Side-chain changes in a minibinder against a Chloroflexota pyridoxamine 5'-phosphate oxidase family protein

The site on this pyridoxamine 5'-phosphate oxidase family protein from Chloroflexota posed a mixed chemical problem. Aromatic and aliphatic side chains lay among polar residues and exposed backbone, so a binder had to cover nonpolar surface while compensating any polar groups it removed from water.

Target sequence: MSELRHGQARTMTQDEMQRFLKKCSYGRLGLTFQNESYVVPVSYGYSQGRILFHSVKQGKKVDFIKNNNRVCFEVDEFQKGWASVICHGTVSLREDVEAKKEFFDVLMVKSPSDEQLRRMGTSYIGIIQIEDMTGRYREDADPPL

Starting binder, 63 residues: MLSREEKIEKMKKLIRAFIDDLPGETQRKFFEAAAKDDEAALYRVAEYVAKYFGIEEALEQFK

All structures were predicted, and every effect on binding was judged from a model's scoring of the interface, not measured. Each variant was made from and compared with the baseline, the best design up to that point. Changed residues always belonged to the binder.

(1) Lys13 to Tyr, Arg16 to Ser, Ile55 to Leu and Ala58 to Leu were combined. Loop residue Ile55 had rested against target Phe104, Pro112 and Met120, and the Arg16 backbone had hydrogen-bonded to target Ser43; the other two made only marginal contact. The calculation strongly disfavored the variant. Tyr13 reached target Ser25 and Ser16 kept the backbone bond, but target Phe104 now met binder Leu58 instead of residue 55. This rearranged nonpolar cluster may have fitted less well.

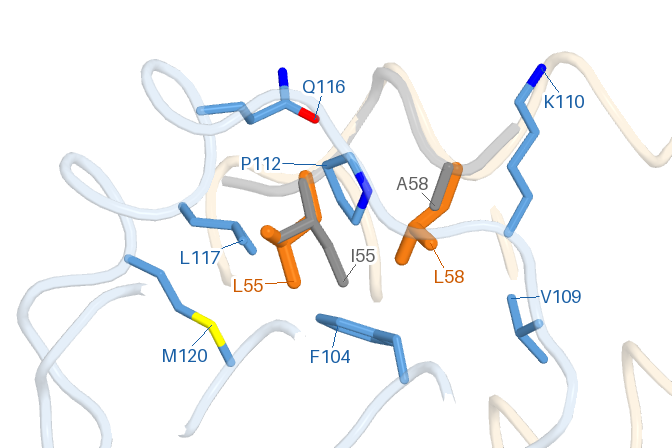
Ile55 to Leu and Ala58 to Leu near target Phe104, Pro112 and Met120, with old side chains gray, new ones orange and target residues blue. Only one of the repeated predictions is pictured each time, with dashes for its possible hydrogen bonds; the text counts only contacts that most of the models share.

(2) Phe18 to Gln in helix 1 was paired with Asp21 to Gln in the following loop. Phe18 had lain against target His54, Phe103 and Met120, while Asp21 had hydrogen-bonded to target His54 and touched Val56. The pair was far inferior by the score. No reliable binding arrangement emerged, plausibly because a polar amide could not replace a ring in largely nonpolar surroundings.

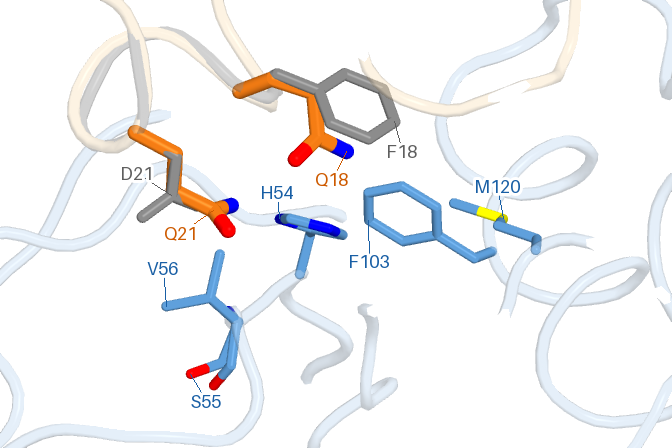
Asp21 to Gln and Phe18 to Gln, overlaid on the earlier pose, with target His54, Val56, Phe103 and Met120.

(3) Arg16 to Lys accompanied Glu56 to Asn, Glu57 to Gln and Ala58 to Gly in helix 4. The Arg16 backbone had bonded to target Ser43 and both glutamate backbones to target Gln116. Glu57 also engaged target Pro112 and Ser113, with Ala58 at the fringe. This set was heavily disfavored by the calculation. The contacts persisted and did not explain the result; lost negative charge or a helix loosened by glycine might have contributed.

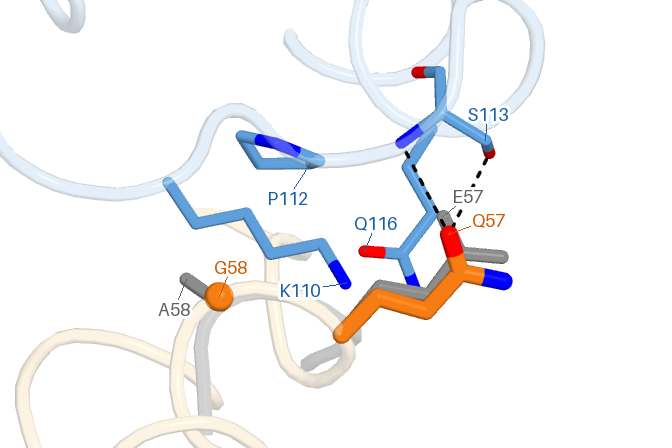
Glu57 to Gln and Ala58 to Gly beside target Lys110, Pro112, Ser113 and Gln116.

(4) The changes were Phe18 to Thr, Asp21 to His, Ile55 to Trp and Glu57 to His. The first two residues had shared target His54, and the latter two target Pro112. By the score, the variant was far inferior, and its placement on the target was uncertain. Shrinking one nonpolar side chain while enlarging another may have spoiled the fit.

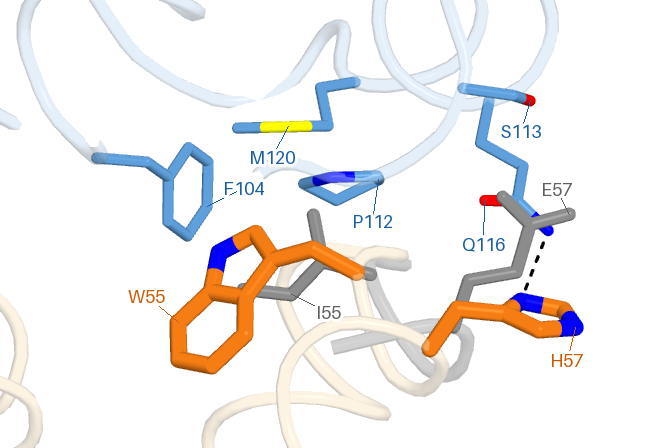
Glu57 to His and Ile55 to Trp with target Phe104, Pro112, Ser113, Gln116 and Met120.

(5) Arg16 to His and Ile19 to Leu, both near target Ser43, were joined by Ile55 to Pro and Glu57 to Gln, at positions that had contacted target Pro112. The calculation disfavored the combination by a wide margin and gave no dependable pose. Proline restricts the backbone and has less reach than isoleucine, so it possibly distorted the approach to helix 4.

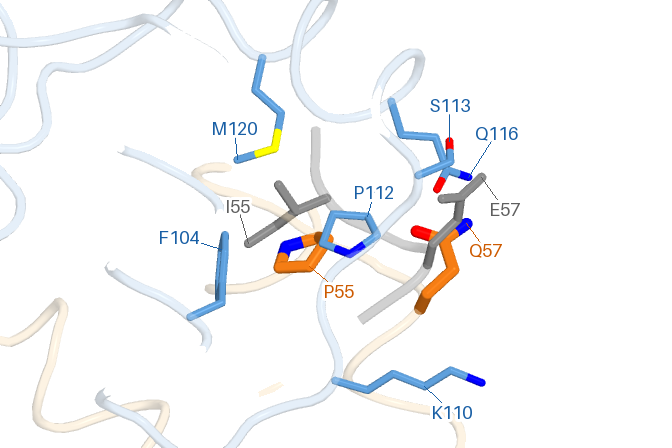
Ile55 to Pro and Glu57 to Gln near target Phe104, Pro112, Ser113 and Met120.

(6) Asp21 to His was made alone, replacing a residue that had hydrogen-bonded to target His54 and lain against both it and Val56. The calculation favored the change, and the variant replaced the starting design as the baseline. His21 kept only the Val56 contact, while binder Phe18 gained target Phe104. Better seating of that ring may have offset the lost bond in this particular sequence.

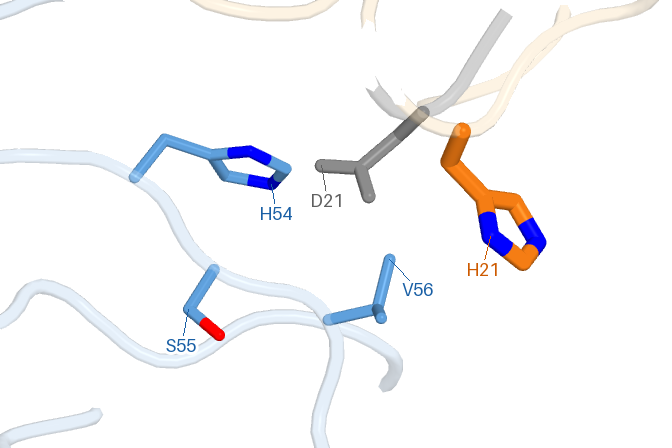
Asp21 to His beside target His54, Ser55 and Val56.

(7) Gln61 to Met altered a helix 4 residue that had touched target Val109 and Lys110 and hydrogen-bonded to the Lys110 backbone. The variant was inferior by the score. Met61 kept both neighbors and binder Ala58 gained target Pro112, but the hydrogen bond disappeared. The exposed target backbone probably suited an amide better than a nonpolar chain of similar length.

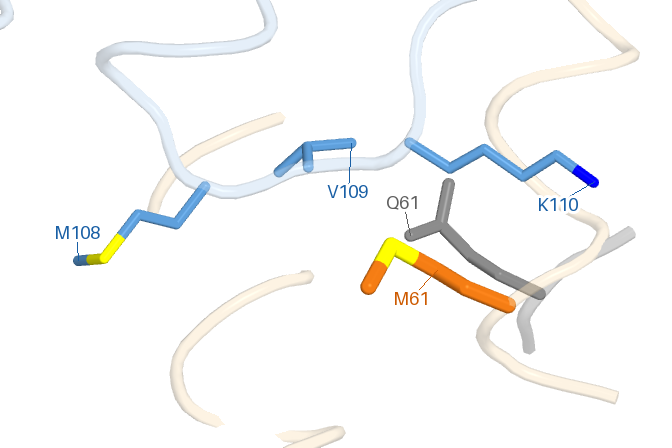
Gln61 to Met with target Met108, Val109 and Lys110.

(8) Gly54 to Glu added a side chain at a loop position that had only grazed target Gln116. The score was essentially unchanged, and the baseline was retained. Glu54 merely brushed target Gln116 and Arg119, and binder Ala58 met target Pro112. The new carboxylate apparently formed no useful salt bridge.

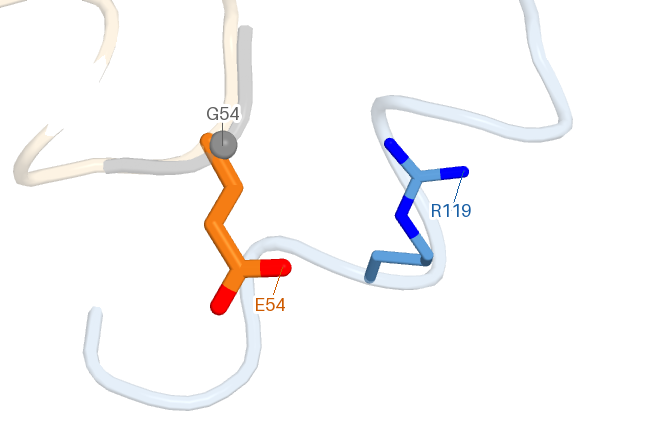
Gly54 to Glu near target Arg119.

(9) Leu14 to Tyr, Glu57 to Tyr, Ala58 to Tyr and Gln61 to Gly were introduced together. Leu14 and Ala58 had skimmed target Phe104, whereas Glu57 and Gln61 had hydrogen-bonded to target Ser113 and Lys110, respectively. The variant was strongly disfavored by the calculation. It could not be positioned reliably, perhaps because bulky rings crowded the interface just as two hydrogen-bonding side chains were replaced.

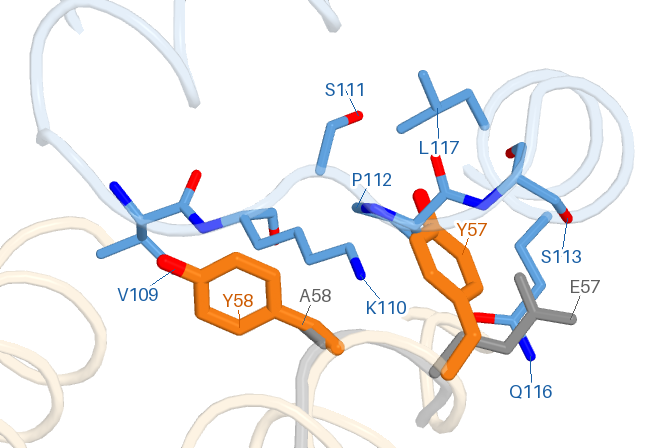
Glu57 to Tyr and Ala58 to Tyr, overlaid on the earlier pose, with target Lys110, Pro112, Ser113 and Gln116.

(10) Glu57 to Gln was examined by itself. The glutamate had rested on target Pro112 and Gln116, with hydrogen bonds to Ser113 and, through its own backbone, Gln116. The calculation disfavored the amide. All these contacts survived, and binder Leu14 gained target Phe104, so the contacts offered no explanation. A charged carboxylate may have been the better hydrogen-bond acceptor for target Ser113.

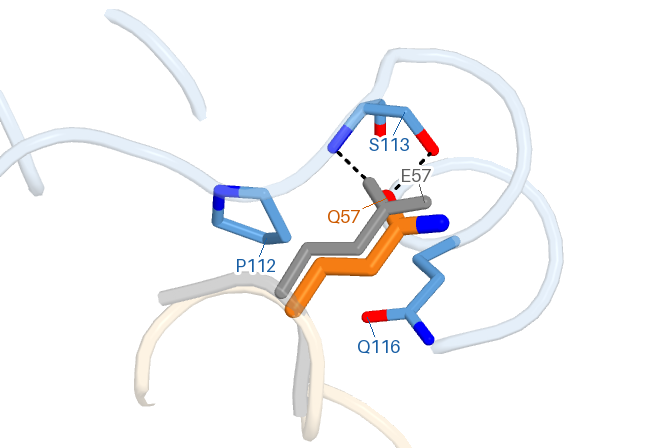
Glu57 to Gln beside target Pro112, Ser113 and Gln116.

(11) This variant carried Leu14 to Tyr, Glu56 to Asp, Ala58 to Leu and Gln61 to Phe. Glu56 and Gln61 had hydrogen-bonded to target Gln116 and Lys110, respectively, and the other two had lightly touched target Phe104. It proved far inferior by the score. Tyr14 and Leu58 now pressed on Phe104, and binder Asp20 and His21 gained contacts, but both hydrogen bonds were lost, as was that from binder Arg16 to target Ser43. The added bulk may have displaced the binder from its polar partners.

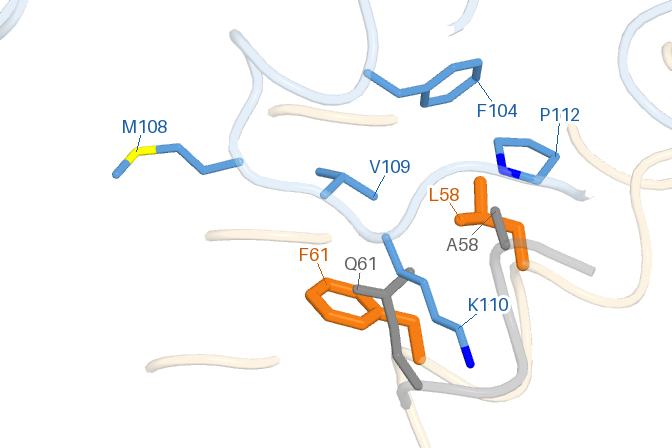
Gln61 to Phe and Ala58 to Leu with target Phe104, Val109, Lys110 and Pro112.

(12) Lys13 to Ser was paired with Phe31 to Tyr. Lys13, in helix 1, had glanced off target Leu107, Met108 and Val109; Phe31, in helix 2, had no persistent target contact. The pair was superior by the score and became the baseline. Ser13 hydrogen-bonded to the backbone of target Leu107, while Tyr31 stayed out of the interface. A short hydroxyl side chain meeting exposed backbone was a plausible cause, although neither change was tested alone.

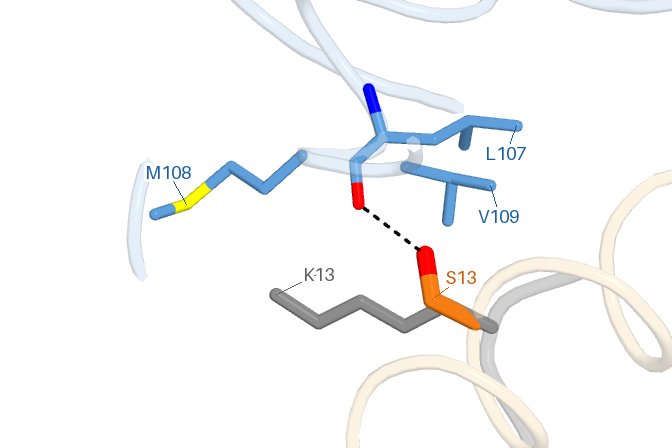
Lys13 to Ser near target Leu107, Met108 and Val109.

(13) Ala17 to Gly, His21 to Asp, Tyr43 to Phe and Tyr52 to Lys were combined. Ala17 had contacted target Phe103 and Leu107, and His21 target Val56; neither helix 3 tyrosine had a lasting target contact. The calculation favored this variant, and all four changes entered the baseline. The restored Asp21 bonded to target His54 and lay along His54, Ser55 and Val56. Binder Asp20 engaged target Val42 and the Ser43 backbone, and binder Leu14 took over target Phe104 from Phe18. Gly17 itself made little contact, but losing the methyl group may have let helix 1 and its loop settle in a way that suited aspartate at position 21. Individual contributions were not separated.

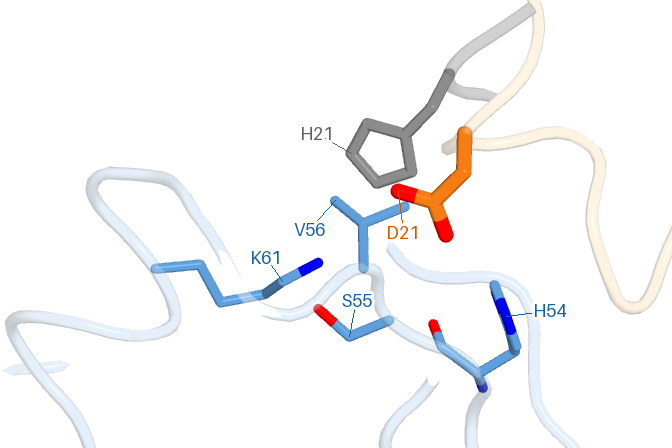
His21 to Asp beside target His54, Ser55, Val56 and Lys61.

(14) Ser13 to Asp came with Gly54 to Tyr. The serine had bonded to the backbone of target Leu107, and the glycine had sat at the edge of target Gln116. By the score, the result was far inferior. Tyr54 reached target Arg119, but Asp13 lost the backbone bond, probably because a carboxylate cannot donate a hydrogen bond to a carbonyl. Replacing the flexible loop glycine may have added a cost, though glutamate had been tolerated there.

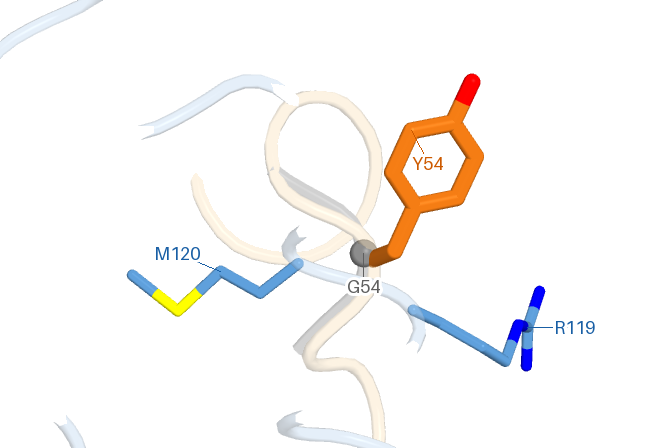
Gly54 to Tyr with target Arg119 and Met120.

(15) Phe18 to Val, Ile19 to Leu, Lys52 to Arg and Phe53 to Tyr were made together. Both phenylalanines had contacted target His54, with Phe18 also reaching target Phe103 and Met120; Ile19 and Lys52 had little or no contact. The calculation sharply disfavored the set. Val18 and Tyr53 touched only His54, and binder Asp20 lost target Val42 and Ser43. Valine was likely too short to span the nonpolar patch.

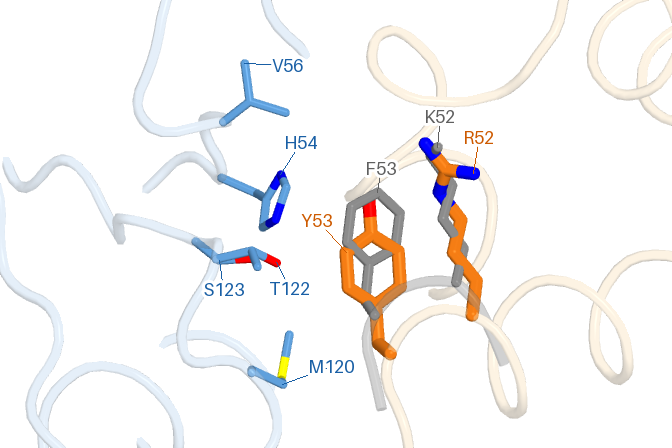
Phe53 to Tyr and Lys52 to Arg near target His54, Val56, Met120 and Thr122.

(16) Leu14 to Phe was coupled with Glu57 to Tyr. Leu14 had lain against target Phe104 and Val109, and Glu57 had engaged target Pro112, Ser113 and Gln116. The variant was greatly inferior by the score. Phe14 kept the same partners, but Tyr57 held only Gln116, and binder Glu56 lost its backbone bond to that residue. Disruption of this polar network seemed the likelier cause.

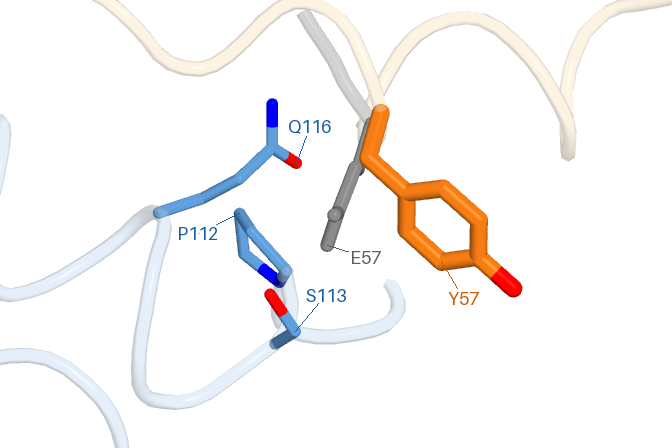
Glu57 to Tyr beside target Pro112, Ser113 and Gln116.

(17) Phe18 to Asn and Asp20 to Tyr replaced, respectively, the ring against target His54, Phe103 and Met120 and the carboxylate beside target Val42 and Ser43. The calculation strongly disfavored the pair, and no trustworthy complex was obtained. Lost nonpolar packing, crowding at the target strand, or both could have been responsible.

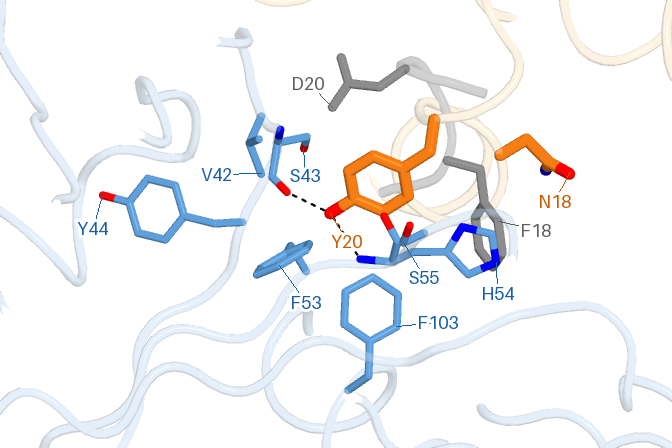
Asp20 to Tyr and Phe18 to Asn with target Val42, Ser43, His54 and Phe103.

The best design overall was variant 13, which was far superior to the start by the score and had a confidently predicted interface. It carried Lys13 to Ser, Ala17 to Gly, Phe31 to Tyr, Tyr43 to Phe and Tyr52 to Lys, with position 21 returned to Asp.

Final binder sequence: MLSREEKIEKMKSLIRGFIDDLPGETQRKFYEAAAKDDEAALFRVAEYVAKKFGIEEALEQFK

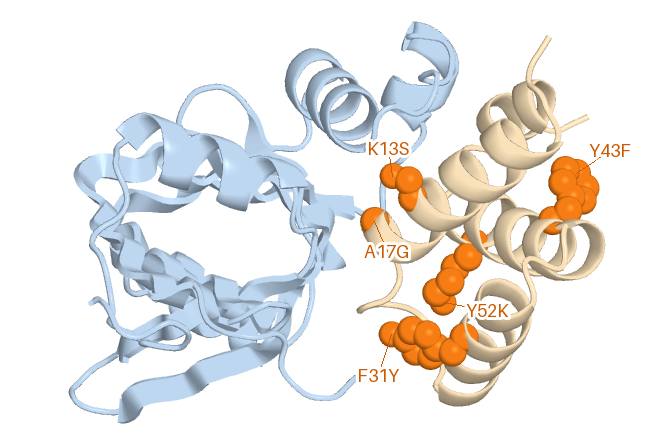
The whole final complex, with the target pale blue, the binder pale orange and side chains that differ from the start as orange spheres.

The predictions favored a closely fitted nonpolar center bordered by hydrogen bonds, many to target backbone. The center comprised aromatic rings at binder positions 18 and 53, against target His54, and aliphatic Leu14 and Ile55, against target Phe104. Binder Phe18 also covered target Phe103 and Met120. Small residues at positions 17 and 58 accompanied this fit, although the evidence for all these positions came from combined changes.

At the border, single changes supported a carboxylate at binder position 57, facing target Ser113, and an amide at 61, facing the target Lys110 backbone. Combined changes suggested a small hydrogen-bond donor at 13 and aspartate at 20, while position 21 accepted His or Asp in different backgrounds. The predictions argued against replacing Phe18 with smaller or polar residues, loading helix 4 with bulky side chains, and trading hydrogen bonds to the target's backbone for extra nonpolar contact.